# Designing a nanobody against the MYSM1 SWIRM domain

The target is the SWIRM domain of the human deubiquitinase MYSM1.

Target sequence: LKPPEQEIEIDRNIIQEEEKQAIPEFFEGRQAKTPERYLKIRNYILDQWEICKPKYLNKTSVRPGLKNCGDVNCIGRIHTYLELIGAINFGCEQAVYNR

Starting nanobody, numbered sequentially rather than by an antibody scheme: QVQLVESGGGLVQAGGSLRLSCAASGRTSSISIMGWYRQAPGKQRELVAAITSDGRTKYGDFVKGRFTISRGNAKNTVYLQMNSLSVEDTAVYYCAAINGFYIRGRGYLPSAYNYWGQGTQVTVSS

Folding the sequences together gives this model.
């Protein structure tokens, strides 16, 4: 895995095509996995990173605020994706691309 | 592709006001930042104002509260209200847009913008 070169910022009101390609289950018309649900999860995780940076934001820290938003595995996939692209945990040694 | 069309430029007396408009068309659903840049003859293009889709703004230091960027209600349109104009504000004003993710802290550099309008001339007479 290659670490992101620079920290990125995501516009909170927009879901880019790259996001839909990476986490497609929220964009396939499923009952409990809607674009609106994805946006809620993503933006919550982004907000938590702004609060805790530069400390590593682990998956367990975000779960309590998202318990009504889907299963822990899909929250974990979104968290991992955001970390890989440099939207959260940028510069943290615990990041997945440093393991 | 995104196309940007500026309007509202022209000749105005010092102390006067102008309102510039920029309309984006084409594949606009992923525009994350729109902004205004200006370029006077012999000078580098510089930030006037930028606005994100969620309403966060940044202004060039020379603006000093005289200009206000805003976004249209339903559209990929931005406006620049320019008040208390002086001869030093004479320039071509360009609309610009970022389509996609952007590097934190660098969304206001001209190099970050994928799309540019043709520009509209603003001339301030004394």
């Amino acid at each position: 895995l290659k670490p992101p070169e620079q920290e990125i910022e995501i516009d909170r009101n927009i879901i880019q095509e790259e996001e839909k390609q990476a986490i497609p289950e929220f964009f396939e018309g499923r009952q409990a996995k809607t674009p609106e649900r994805y946006l809620k999860i993503r933006n919550y995780i982004l907000d938590q990173w702004e609060i805790c940076k530069p400390k590593y934001l682990n998956k367990t820290s975000v779960r309590p605020g998202l318990k009504n938003c889907g299963d822990v595995n899909c929250i974990g996939r979104i968290h991992t994706y955001l970390e890989l692209i440099g939207a959260i945990n940028f510069g943290c040694e615990q990041a997945v691309y440093n393991r | 592709q995104v196309q940007l069309v500026e309007s509202g430029g022209g000749l105005v007396q010092a102390g006067g006001s102008l309102r510039l408009s920029c309309a984006a068309s084409g594949r606009t659903s992923s525009i994350s930042i729109m902004g205004w840049y200006r370029q006077a003859p012999g000078k580098q293009r510089e930030l006037v104002a930028a606005i994100t889709s969620d309403g966060r703004t940044k202004y060039g230091d020379f603006v000093k509260g005289r200009f206000t960027i805003s976004r249209g209600n339903a559209k990929n349109t931005v406006y620049l209200q320019m008040n208390s104009l002086s001869v030093e504000d004479t320039a071509v004003y360009y609309c610009a847009a970022i389509n996609g993710f952007y590097i934190r802290g660098r969304g206001y550099l001209p190099s970050a913008y994928n799309y540019w309008g043709q520009g509209t001339q603003v001339t301030v007479s004394s």

All structures and binding outcomes here come from computation, not from measurement.

## CDR2 and CDR3 along the target's acidic loop

Relative to the starting design, our initial baseline, is the Asp54 to Lys variant a tighter or a looser binder?

Result: Neither; predicted affinity roughly matches the baseline, so Asp54 stays. In the binder's CDR2, Asp54 lies near the similarly negative target Asp11, while lysine lies near the positive target Arg12, so one repulsion probably replaces another. Elsewhere, binder Arg27 gains a salt bridge to target Glu17, and binder Arg56 loses its bridge to target Glu9.

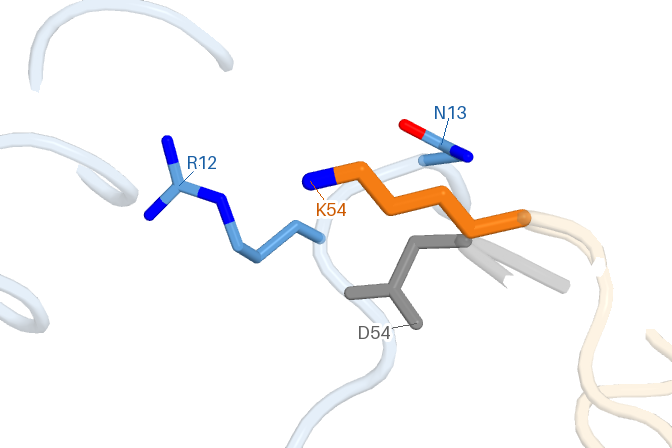
Asp54 to Lys, with the old side chain in gray, the new one in orange, and target Arg12 and Asn13 in blue. The close-ups each come from a single predicted structure, whose polar contacts are dashed; the description keeps to bonds found in a majority of the models.

Does binding get worse or better with Tyr102 to Asp?

Result: Most likely neither, according to the prediction, and Tyr102 stays. This CDR3 position keeps its backbone hydrogen bond with target Glu9, but a ring resting against that glutamate becomes a negative charge beside it. The surviving backbone bond may explain why the mismatch is tolerated.

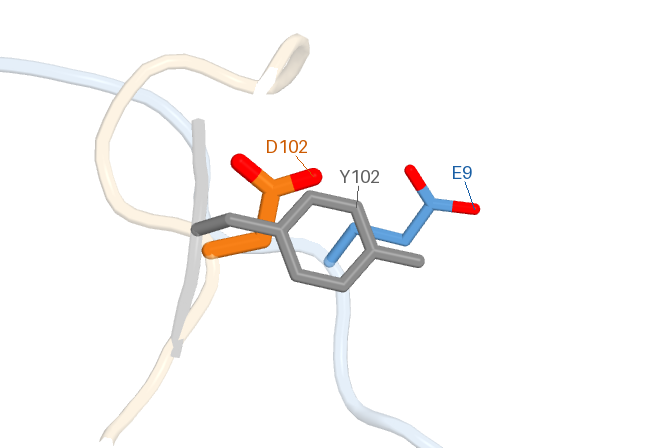
Tyr102 to Asp, shown with target Glu9.

## The CDR1 edge and the CDR3 contacts

Does the Ser32 to Tyr variant represent an improvement in binding?

Result: No, a predicted regression, and Ser32 stays. This CDR1 serine only grazes target Asp11 and Ile14. With tyrosine, the nanobody cannot be placed reliably on the target, so its new contacts are unknown. The ring may be too large for the space.

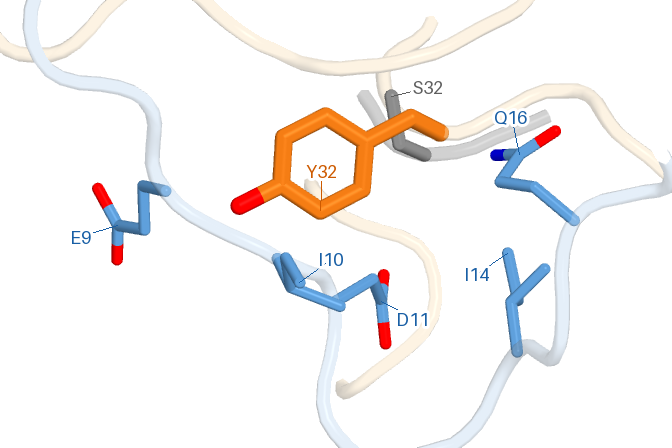
Ser32 to Tyr, shown with target Glu9, Ile10, Asp11, Ile14 and Gln16.

True or false: Arg104 to Leu strengthens binding?

Result: False; predicted binding gets weaker, so Arg104 stays. This CDR3 arginine forms salt bridges with target Glu7 and Glu50, despite lying near target Lys53. Leucine keeps the backbone hydrogen bond to target Glu7 and the packing against Glu7 and Glu9, but cannot pair with their charges. Binder Arg56 also loses its bridge to target Glu9. This acidic patch appears to need positive charge as well as packing.

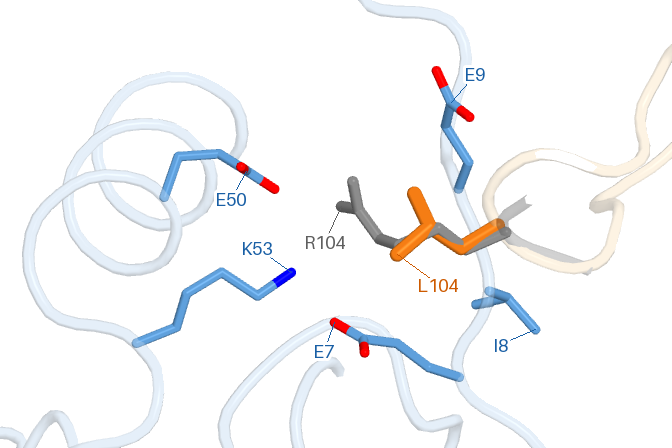
Arg104 to Leu, shown with target Glu7, Ile8, Glu9, Glu50 and Lys53.

Relative to the baseline, is the Phe101 to Arg variant a tighter or a looser binder?

Result: Far looser in the prediction, and Phe101 stays. Its CDR3 ring nestles against target Ile8, Ile10 and Ile85, along with Gln16 and Glu19. The arginine variant yields no dependable bound structure. A likely reason is that an isoleucine-lined site suits a nonpolar ring and makes burying a charge costly.

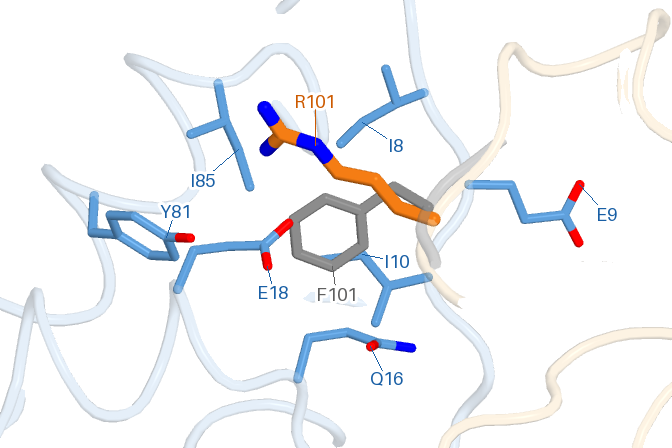
Phe101 to Arg, shown with target residues including Ile8, Ile10, Gln16, Tyr81 and Ile85.

Does binding get worse or better with Ser32 to Gly?

Result: Most likely neither; computed binding is about the same, and Ser32 stays. Like serine, glycine only brushes target Asp11 and Ile14, which suggests that the hydroxyl contributes little here. Contacts shift elsewhere, including a new hydrogen bond from binder Ser53 to target Asn13 and the loss of binder Arg56's salt bridge.

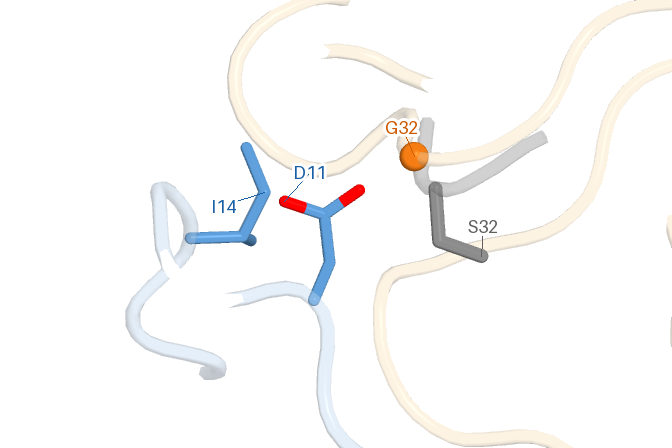
Ser32 to Gly, shown with target Asp11 and Ile14.

Does the Arg106 to His variant represent an improvement in binding?

Result: No, a large predicted regression, so Arg106 stays. This CDR3 arginine makes only glancing contact with target Gln6, yet the histidine variant has no reliable placement. The contacts do not explain so large a loss. Arginine might support the loop's shape or attract the acidic surface from a distance.

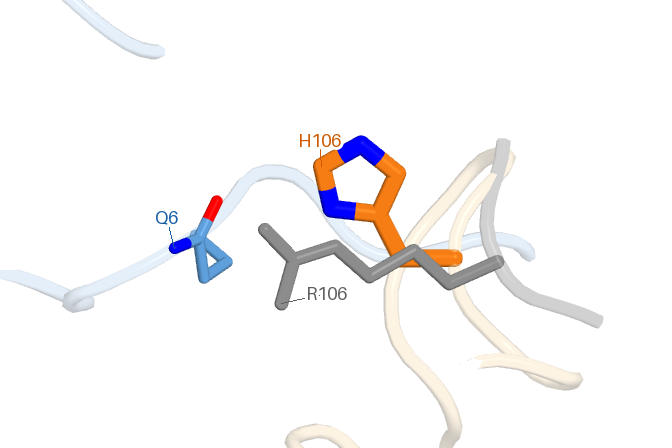
Arg106 to His, shown with target Gln6.

## CDR1 and CDR2 around target Asp11 and Ile14

True or false: Ser32 to Asn strengthens binding?

Result: False; modelled binding gets weaker, and Ser32 stays. Serine's light contact with target Asp11 and Ile14 gives way to an uncertain binding geometry. Since asparagine and tyrosine both fare worse while glycine is tolerated, this position probably has room only for a small residue.

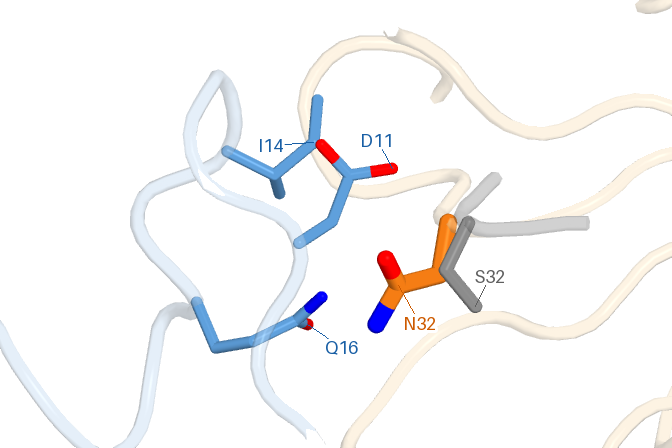
Ser32 to Asn, shown with target Asp11, Ile14 and Gln16.

Relative to the baseline, is the Ser29 to Leu variant a tighter or a looser binder?

Result: Neither; expected affinity is about the same, so Ser29 stays. Serine and leucine both merely skim target Ile14 from CDR1, so the larger nonpolar group apparently finds little surface to cover. Contacts gained elsewhere, including binder Ser53 against target Ile14, bring no clear benefit.

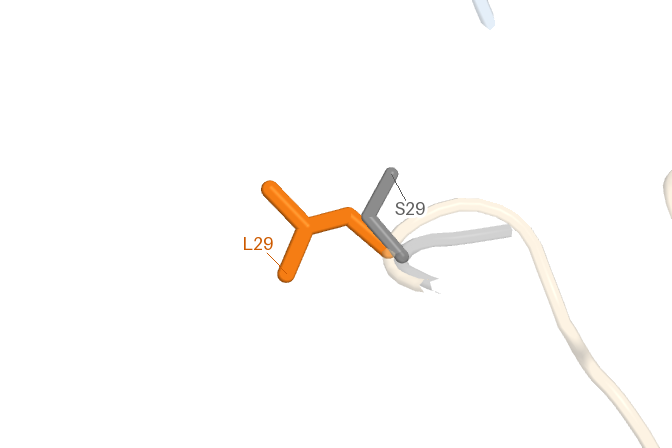
Ser29 to Leu, with no target residue near enough to be drawn.

Does binding get worse or better with Ser53 to Arg?

Result: Worse, according to the prediction, and Ser53 stays. This CDR2 serine hydrogen-bonds to target Asp11 through its backbone and its side chain. Arginine could in principle pair with that aspartate, but the variant gives no trustworthy complex. Its broad charged tip may fit poorly in these surroundings.

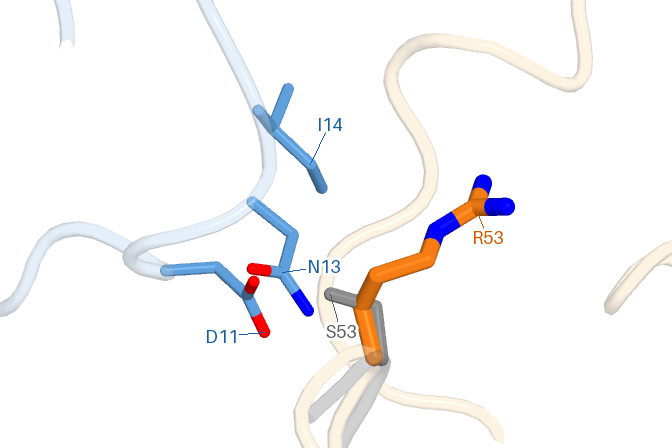
Ser53 to Arg, shown with target Asp11, Asn13 and Ile14.

## CDR3 and CDR2 facing target Glu9 through Gln16

Does the Tyr102 to Trp variant represent an improvement in binding?

Result: Yes, a predicted improvement, and Trp102 enters the baseline. Tyrosine rests against target Glu9 alone, whereas tryptophan spans Glu9, Ile10 and Asp11, keeping the backbone bond and adding a side-chain hydrogen bond to Glu9. Among other gains, binder Arg104 forms a salt bridge with target Glu9, and binder Phe101 reaches target Glu18. The larger ring probably helps by covering more of the target's loop.

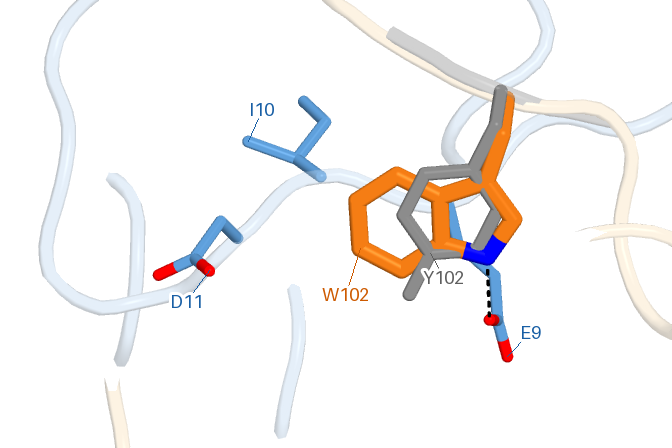
Tyr102 to Trp, shown with target Glu9, Ile10 and Asp11.

True or false: Asn99 to Glu strengthens binding?

Result: True, predicted binding improves, and Glu99 joins Trp102 in the baseline. In CDR3, Asn99 scarcely reaches target Gln16, and glutamate makes no consistent target contact, so the benefit is probably indirect. Binder Asp54 now lies against target Asp11 and hydrogen-bonds with it and with the backbone of target Arg12. Meanwhile, binder Trp102 loses its side-chain hydrogen bond to target Glu9, and binder Ser32 its packing against target Asp11.

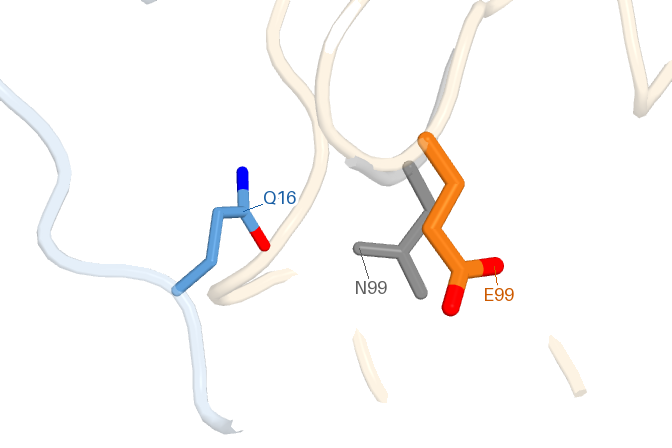
Asn99 to Glu, shown with target Gln16.

Relative to the baseline, is the Trp102 to Arg variant a tighter or a looser binder?

Result: Neither; computed affinity is about level, so Trp102 stays. Arginine keeps the backbone bond and packing with target Glu9. It gives up packing against target Ile10 and Asp11 but forms salt bridges with Glu9 and Asp11. Charge pairing may compensate for the lost ring, although CDR1 and CDR2 contacts also shift.

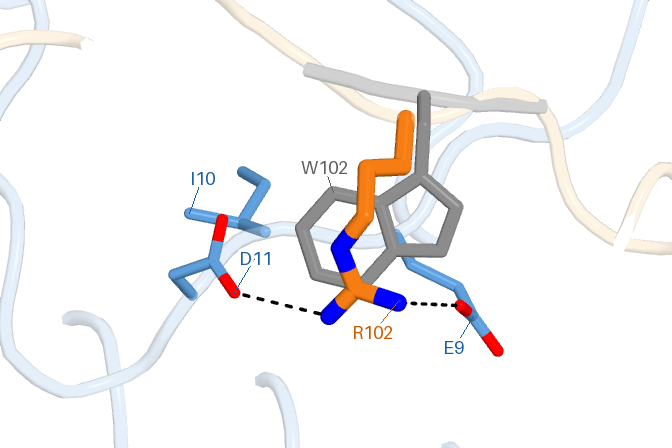
Trp102 to Arg, shown with target Glu9, Ile10 and Asp11.

Does binding get worse or better with Ser53 to Lys?

Result: Better, according to the prediction, and the substitution is carried forward. In the baseline, binder Ser53 lies against target Ile14, and its backbone hydrogen-bonds to target Asp11 and Asn13. Lysine keeps the Ile14 and Asp11 contacts, loses the Asn13 bond and forms no salt bridge, so the contacts do not explain the gain. Positive charge alone is a doubtful explanation, since arginine fares worse here, though on a baseline without Trp102 and Glu99.

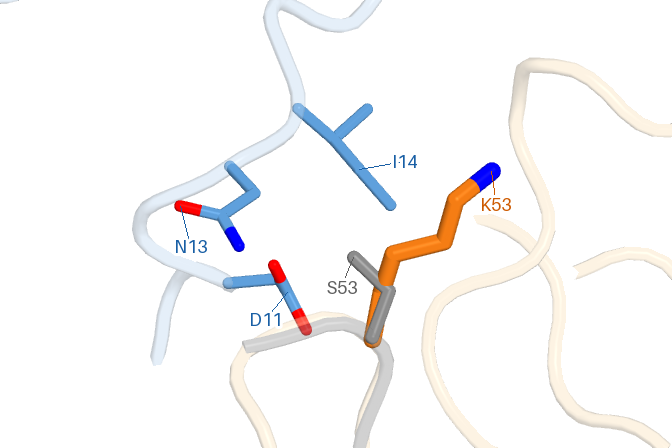
Binder Ser53 to Lys, shown with target Asp11, Asn13 and Ile14.

## The whole interface

The best design combines Ser53 to Lys, Asn99 to Glu and Tyr102 to Trp. It is predicted to bind far better than the starting nanobody, and its interface is modelled with confidence.

Final sequence: QVQLVESGGGLVQAGGSLRLSCAASGRTSSISIMGWYRQAPGKQRELVAAITKDGRTKYGDFVKGRFTISRGNAKNTVYLQMNSLSVEDTAVYYCAAIEGFWIRGRGYLPSAYNYWGQGTQVTVSS

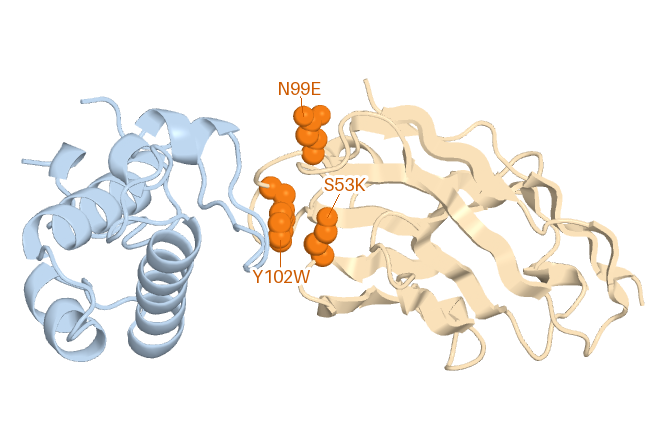
The final complex, with the target in pale blue, the binder in pale orange, and side chains that differ from the start as orange spheres.

The predictions favor a binder whose CDR3 runs along the target's acidic loop, pairing backbone to backbone with target Glu7 and Glu9. On the binder, they favor a nonpolar ring at 101 against the target's isoleucines, and arginine at 104 among its glutamates. Position 102 is more forgiving: tryptophan improves on tyrosine, and arginine does about as well as tryptophan. Glutamate at 99 and lysine at 53 help in the combinations tried, for less clear reasons, while CDR2 engages target Asp11 through Ile14.

The predictions argue against placing arginine at binder position 101, trading the charge at 104 for leucine, or enlarging the small residue at 32. They also favor keeping binder Arg106 despite its faint contact, and warn against assuming that arginine can stand in for lysine at binder position 53.